Engineer: Which surface does the nanobody cover on this target, the energy transducer TonB from Bacteroidota?

Analyst: It spans a helical stretch and the neighbouring strands, where aromatic and aliphatic side chains lie among polar and charged ones. Every structure and outcome here comes from a prediction model, with no binding measured.

Engineer: The target sequence, possibly a single domain, is MKKIISIFTLIILCSISYGQDQKEEFTIVENMPIFKGCEKKKTQSKRDQCTNVELYKFIVKNVRYPKDLFGQGLSGTTYVTFRVDTTGKVIDERIEGKFPGESGYKFDEEALKVVRQIPTMTPGMTKGEPQAVQYTIPVRFSEK

The starting nanobody is EVQLVESGGGLVQAGGSLRLSCVASGITVSDSVLAWYRQPPGNERDWVATIMLKMTQYADSVKGRFTVSRDNAKNTLYLQMNSLEPEDTATYYCWDLFDEIWGQGTLVTVSS

Backbone model:
């Protein structure tokens, strides 16, 4: 129970470490990261909504279908986990759920590439301090 | 070919509860980014809630009272609305981000 790092995006857990005084922290992110261009919305809720829409539009617009697989009718989804760090940069991207099938790794590679292209965001904040935030997002591939 | 069909709206007294449904076809709700919006009479559509995988987000005005969820077997998105207030009166819409498709809406009227 005493875990400050959540497998969810909102909790930092301090684990018990030998020889280190790590205290358990339960941190709630008060302000989620803000996507570039969404900063001037008047309320946190509107900034969050703008961020969700603009982040996914960025993914859809910039993801590339693997060229050597085009024309086979393959479609599906790769799930990518990443963190927005305390400076607002996207780091630690990894595949959470693979694109199905023998060639799925090529879609997974393209999903990681587009996530790496996410521009620096305004970092999450709790009580005036920057806070890292974890995301898991679907990256959908379709030939159309 | 993507369709979203809302239902469950109706007349309810303040303090009451309703559950709205959004049945999807042409998409799989578990793989989608879906949201609820509402349009109060004479006003623009306002965002209510979003669900993506296991993440949910809520507008400040509904936090603690509304819960978004889904049933993957029925390919259906839900909005559980508790502690309803007259200000919640609106047509409620389901929205699919990836396809940019809206449902037709379901009217919720909260009377005092």
């Amino acid at each position: 129970m005493k875990k400050i790092i959540s497998i969810f995006t909102l909790i930092i857990l301090c684990s018990i470490s030998y020889g280190q005084d790590q205290k358990e922290e339960f941190t709630i992110v008060e302000n989620m990261p803000i996507f570039k261009g969404c900063e001037k919305k008047k309320t946190q809720s509107k900034r969050d909504q703008c961020t969700n829409v603009e982040l996914y539009k960025f993914i859809v617009k910039n993801v590339r279908y693997p060229k050597d697989l085009f024309g086979q009718g393959l479609s599906g989804t790769t799930y990518v986990t990443f963190r927005v760090d305390t400076t607002g940069k996207v780091i630690d991207e990894r595949i959470e759920g693979k694109f199905p099938g023998e060639s799925g790794y090529k879609f997974d590679e393209e999903a990681l590439k587009v996530v790496r292209q996410i521009p620096t965001m305004t970092p999450g904040m709790t009580k005036g301090e920057p806070q890292a935030v974890q995301y898991t997002i679907p990256v959908r591939f379709s030939e159309k | 070919e993507v369709q979203l069909v809302e239902s469950g709206g109706g007349l309810v007294q303040a303090g009451g509860s309703l559950r709205l449904s959004c049945v999807a076809s042409g998409i799989t709700v578990s793989d989608s980014v879906l949201a609820w919006y509402r349009q109060p009479p004479g006003n623009e559509r306002d965002w209510v809630a979003t669900i993506m995988l296991k993440m949910t987000q809520y507008a400040d005005s509904v936090k603690g009272r509304f819960t978004v969820s889904r049933d993957n077997a029925k390919n259906t998105l839900y909005l559980q609305m508790n502690s309803l207030e007259p200000e919640d009166t609106a047509t409620y819409y389901c929205w699919d981000l990836f396809d940019e498709i809206w449902g037709q809406g379901t009217l919720v009227t909260v009377s005092s």

Numbering is sequential along each chain, with no antibody scheme. How do they meet?

Analyst: The binder's framework and CDR2 residues Y37, W47, Q57 and D60 meet the target's helical S45, Q49 and N52. CDR1 and CDR2 reach the target's strands around Y79 and P138, while CDR3 lies over V53, Y56, V60 and R140. Each variant is compared with the working design, the best so far.

Engineer: The binder's M52, in CDR2, rests against the target's Y56, I137 and P138. What does M52F do?

Analyst: The predicted effect is negative. The model cannot place this variant on the target with confidence. A rigid ring may be too bulky for the space between helix and strand.

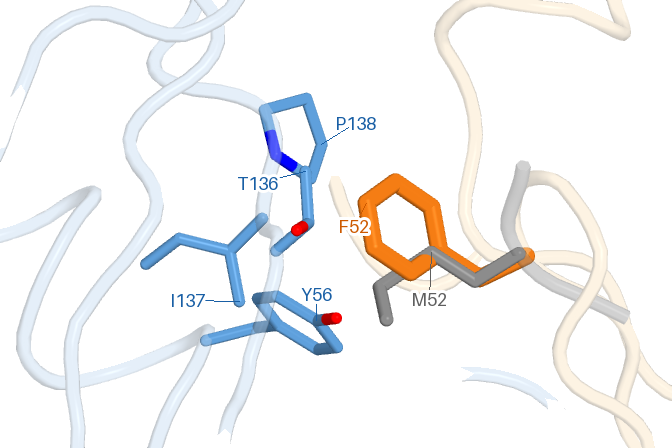
M52F beside the target's Y56, T136, I137 and P138, with the old side chain gray, the new one orange and target residues blue. The close-ups each come from a single predicted structure, whose polar contacts are dashed; the text counts only contacts that most of the models share.

Engineer: The binder's S30, in CDR1, only grazes the target's Y79. What about S30G?

Analyst: The prediction is essentially unchanged, and the working design keeps serine. Glycine makes no lasting contact, so that light touch probably contributes little.

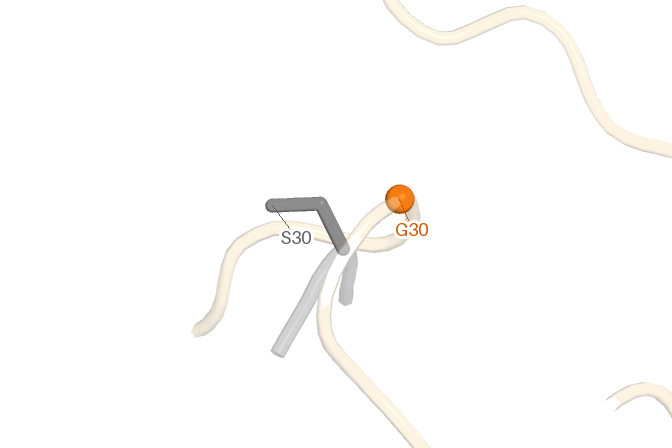
S30G, with no target residue near enough to be drawn.

Engineer: Back at the binder's M52, against the target's Y56, I137 and P138, how does M52I fare?

Analyst: It is more likely to bind, by the model, and becomes the working design. Isoleucine keeps the packing on Y56 but loses that on I137 and P138. A shorter, less flexible hydrophobic side chain may simply fit more easily.

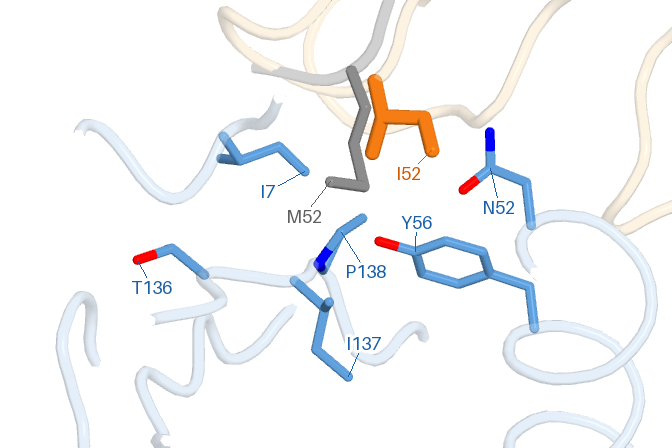
M52I near the target's N52, Y56, T136, I137 and P138.

Engineer: S32G/E100F changes the binder's CDR1 and CDR3. In the working design, S32 brushes the target's R140 and E100 brushes its K57. What happens?

Analyst: The pair brings a predicted gain, and both are carried forward. G32 has no stable contact, while F100 lies against K57, plausibly along the lysine's hydrocarbon stem. The binder's D96 gains a salt bridge to R140, its V33 reaches P138, and its L97 shifts from V53 and Y56 to N52. The loops may be settling differently, but neither substitution can be credited alone.

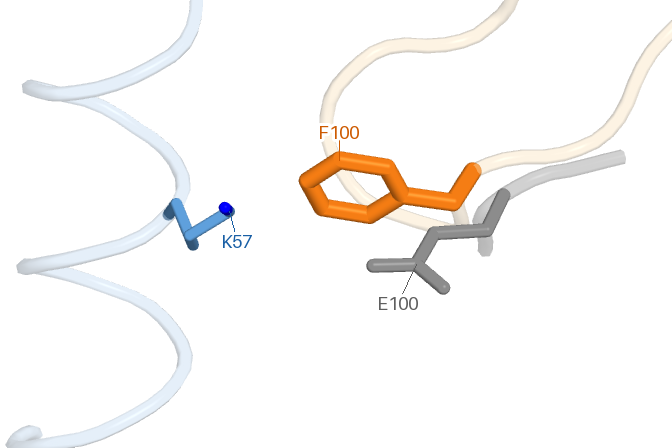
E100F beside the target's K57.

Engineer: The binder's F98, in CDR3, sits against the target's Y56, V60, V139 and R140. What follows from F98R?

Analyst: A large predicted loss, with no reliable binding pose. Arginine would put a positive charge into a mostly hydrophobic patch and beside R140, both likely to be costly.

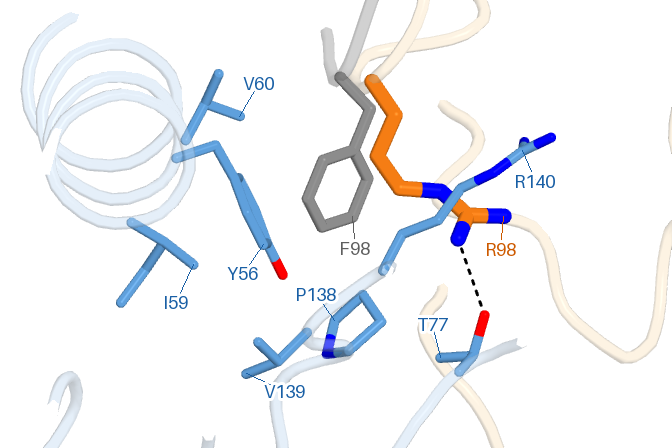
F98R among the target's Y56, I59, V60, P138, V139 and R140.

Engineer: And F100Y, where the binder's phenylalanine leans on the target's K57?

Analyst: The predicted effect is neutral, so F100 stays. Tyrosine only skims K57, and the binder's L97 moves from N52 to V53. Either ring seems acceptable, and close packing on K57 may not be essential.

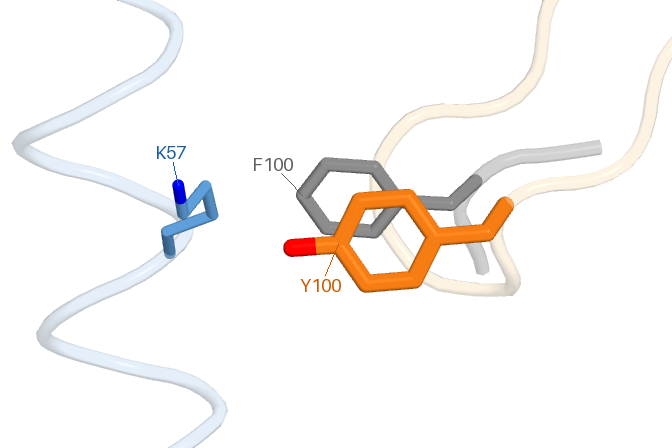
F100Y next to the target's K57.

Engineer: The binder's L97, in CDR3, contacts the target's N52. How does L97N come out?

Analyst: It is far less likely to bind, by the model, which finds no dependable pose. Although N52 is polar, the target's V53 and Y56 are close by, so this spot probably calls for a hydrophobic side chain.

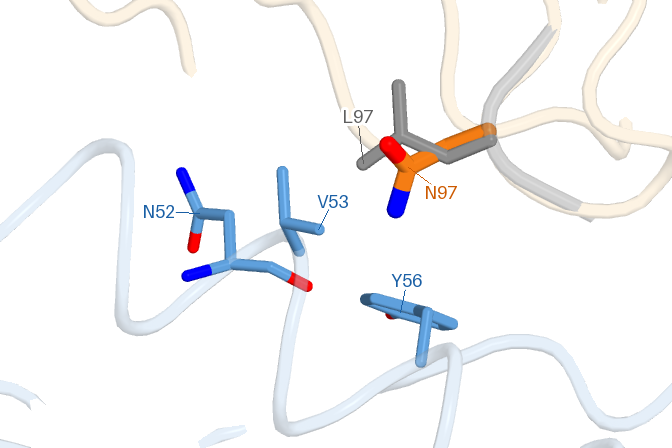
L97N overlaid on the earlier design's pose, near the target's N52, V53 and Y56.

Engineer: In CDR2, the binder's L53 nestles against the target's Y79, T136, I137 and P138. What does L53I change?

Analyst: The predicted effect is strongly negative. Isoleucine touches the same residues, though the binder's D31 stops packing on Y79. Branching closer to the backbone may disturb the local fit, but the contacts hardly explain so large a drop.

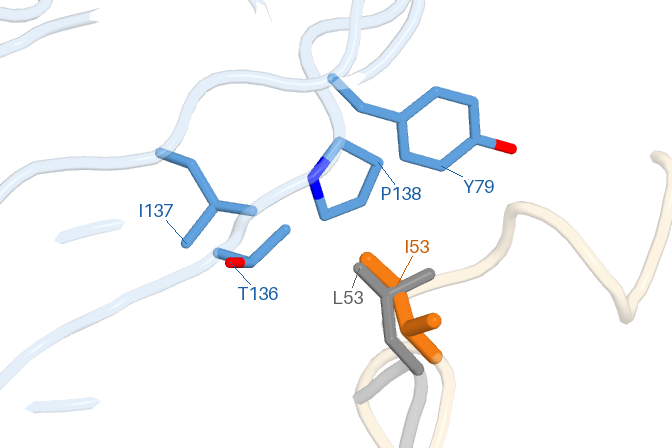
L53I against the target's Y79, T136, I137 and P138.

Engineer: Take V33Y/A59Q. The binder's V33, in CDR1, meets the target's Y56 and P138, and its A59, in CDR2, lightly touches S45.

Analyst: Together they give a large predicted loss. Y33 adds contact with V60 and R140 and a hydrogen bond to the P138 backbone, while Q59 holds no steady contact. The binder's L97 gains Y56, but its D31 loses both packing and hydrogen bonding with Y79, and its Y37 loses the hydrogen bond to Q49. The larger ring might be displacing the binder, though the two substitutions cannot be separated.

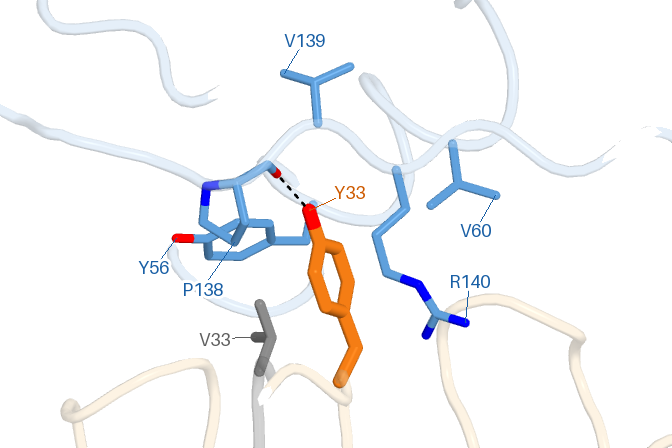
V33Y among the target's Y56, V60, P138, V139 and R140.

Engineer: The binder's D99, in CDR3, forms a salt bridge with the target's R140. What is the result of D99E?

Analyst: By the model, the variant is much less likely to bind, and its placement is uncertain. The charge is retained, so the extra methylene may put the carboxylate in the wrong place or unsettle the loop.

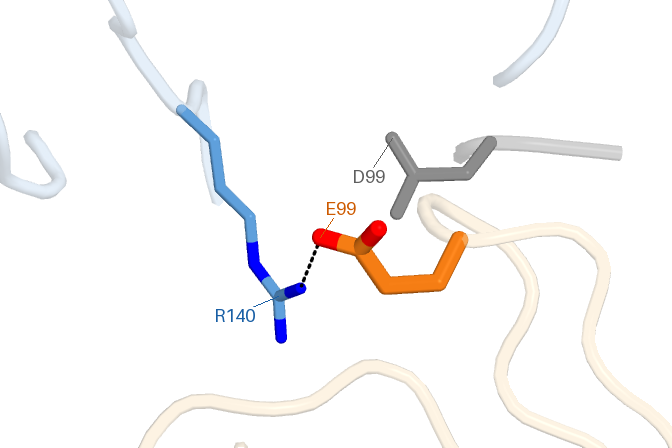
D99E beside the target's R140.

Engineer: The binder's I52 now sits in loose contact with the target's N52, Y56 and P138. What about I52M?

Analyst: That reversal is a large predicted loss. Methionine recovers its packing on Y56, I137 and P138, so touching more of the target does not ensure a better prediction. Isoleucine comes out ahead in both backgrounds, perhaps because its compact shape lets the surrounding loops sit better.

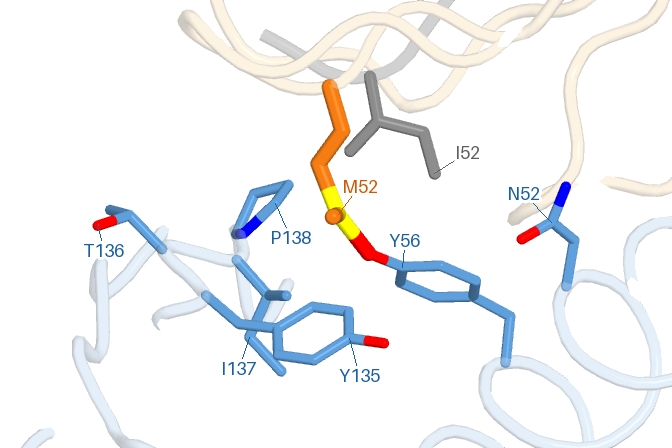
I52M near the target's N52, Y56, Y135, T136, I137 and P138.

Engineer: How does L53T fare, replacing the binder's leucine on the target's Y79, T136, I137 and P138?

Analyst: The predicted effect is sharply negative. Threonine hydrogen-bonds to the T136 backbone and keeps most of the packing, but loses P138. The binder's L97 picks up Y56, while its D31 loses a hydrogen bond to T77. Threonine and isoleucine both branch at the beta carbon and both weaken a D31 contact, suggesting that leucine's shape matters here.

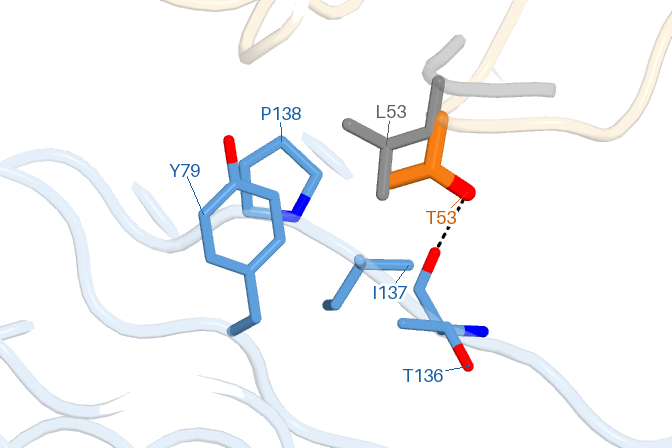
L53T against the target's Y79, T136, I137 and P138.

Engineer: The binder's D31, in CDR1, hydrogen-bonds to the target's T77 and Y79 and lies against the Y79 ring. What does D31L do?

Analyst: It makes binding far less likely, by the model, and no convincing pose emerges. Leucine is similar in size but cannot accept hydrogen bonds from those hydroxyls, which probably help anchor CDR1.

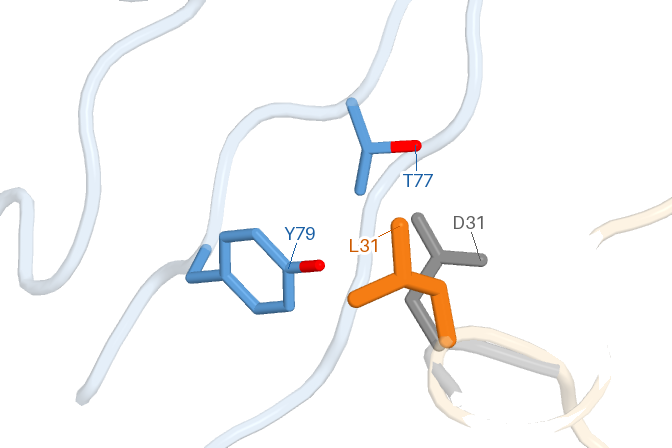
D31L overlaid on the earlier design's pose, beside the target's T77 and Y79.

Engineer: What about L97M, at the binder's leucine that contacts the target's N52?

Analyst: This is a predicted gain, and M97 joins the working design. Methionine settles on the target's V53. The binder's W47 and T50 gain hydrogen bonds to Q49, although its V33 loses P138. A flexible, unbranched hydrophobic chain may let the binder sit more snugly along the helix.

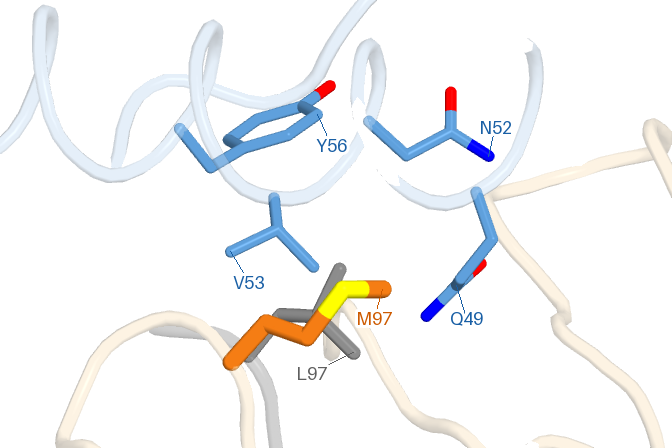
L97M near the target's Q49, N52, V53 and Y56.

Engineer: Consider K54S/M97L. The binder's K54, in CDR2, has no regular contact with the target, and its M97 rests on the target's V53.

Analyst: The predicted effect is negative, so neither is kept. S54 also stays clear of the target. L97 touches V53 and Y56, but the binder's W95 loses its packing on V53. This agrees with the advantage methionine shows on its own, though a contribution from K54S cannot be excluded.

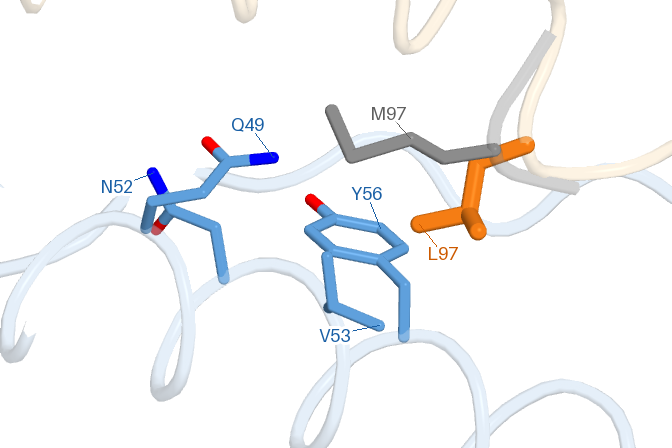
M97L near the target's Q49, N52, V53 and Y56.

Engineer: D96G/F98I alters the binder's CDR3, where D96 makes a salt bridge with the target's R140, and F98 covers Y56, V60 and R140. What is the outcome?

Analyst: The predicted loss is large, and the model settles on no trustworthy pose. Glycine removes the charge and may loosen the loop, while isoleucine lacks the broad ring. Either or both could be responsible.

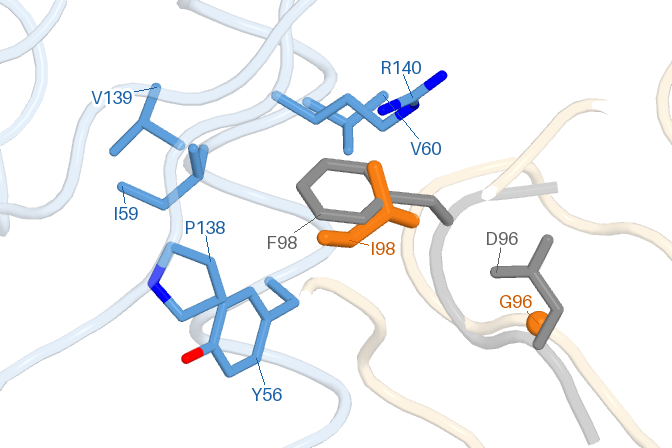
D96G/F98I with the target's Y56, I59, V60, P138, V139 and R140.

Engineer: The binder's D99 now forms salt bridges with the target's R140 and K144. How does D99P fare?

Analyst: The model rates it far less likely to bind and cannot dock it confidently. Proline removes the negative charge and constrains the backbone, so both charge pairing and loop shape could suffer.

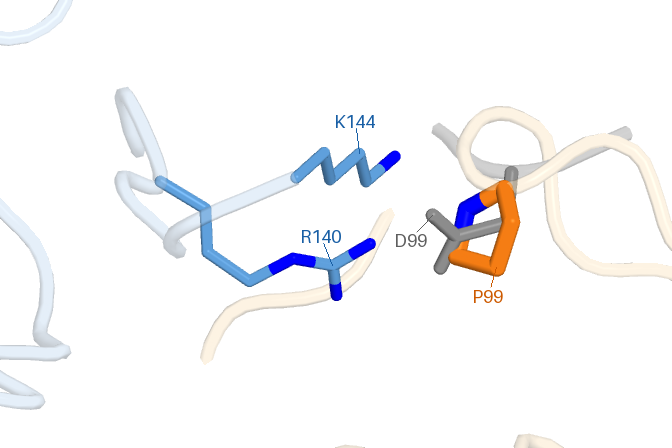
D99P overlaid on the earlier design's pose, near the target's R140 and K144.

Engineer: And D99Y, at that same binder aspartate paired with the target's R140 and K144?

Analyst: The predicted effect is heavily negative, again without a credible pose. A ring can lie against positive side chains, but it cannot form salt bridges. With the glutamate and proline results, this suggests that both aspartate's charge and its short reach matter.

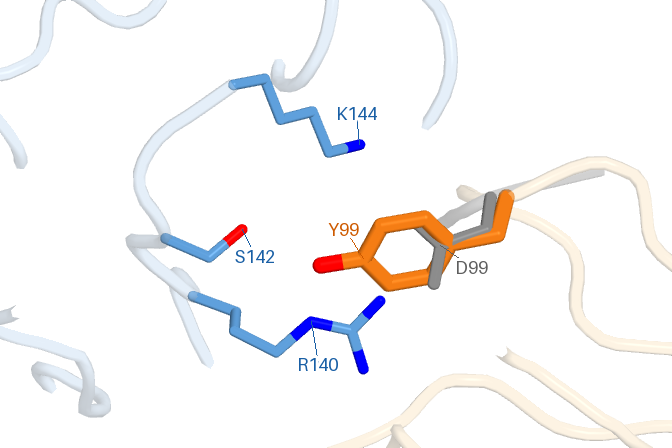
D99Y overlaid on the earlier design's pose, near the target's R140, S142 and K144.

Engineer: Which design comes out best overall?

Analyst: The one carrying S32G/M52I/L97M/E100F. It is far more likely to bind than the starting nanobody, by the model, and its interface is predicted with confidence. Its sequence is EVQLVESGGGLVQAGGSLRLSCVASGITVSDGVLAWYRQPPGNERDWVATIILKMTQYADSVKGRFTVSRDNAKNTLYLQMNSLEPEDTATYYCWDMFDFIWGQGTLVTVSS

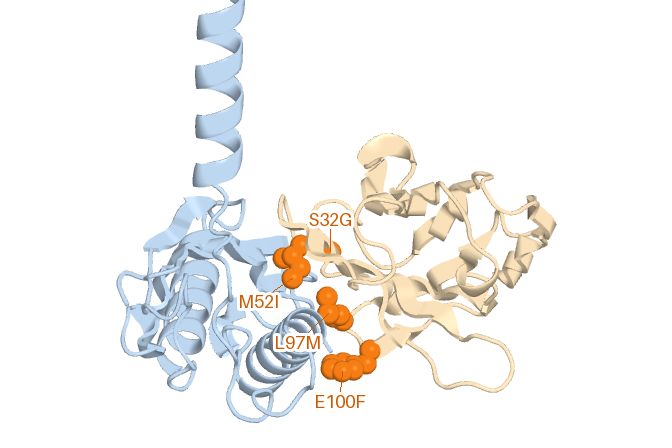
The whole final complex, with the target pale blue, the binder pale orange and side chains that differ from the start as orange spheres.

Engineer: So what does this target want from a binder?

Analyst: The predictions favor closely fitted hydrophobic side chains bordered by specific polar ones. On the binder, that means phenylalanine at 98 over the target's Y56 and V60, methionine at 97 on V53, compact isoleucine at 52 near N52 and P138, and leucine at 53 against Y79 and T136 to P138. They favor aspartate at 31 for the target's T77 and Y79, and at 99 for R140 and K144.

The binder's D96 also pairs with R140, though it is never changed alone. Its G32 and an aromatic at 100 are supported only as a pair, with phenylalanine and tyrosine about equal. Its Y37, W47, T50, Q57 and D60 hydrogen-bond to the target's S45, Q49 and N52, but no variant tests them.

The predictions argue against a ring or methionine at binder position 52, beta branching at 53, asparagine at 97, positive charge at 98, and giving up either D31 or D99, even for glutamate at 99. Similar chemistry or extra contacts alone are a poor guide here, where shape and reach seem to count as much.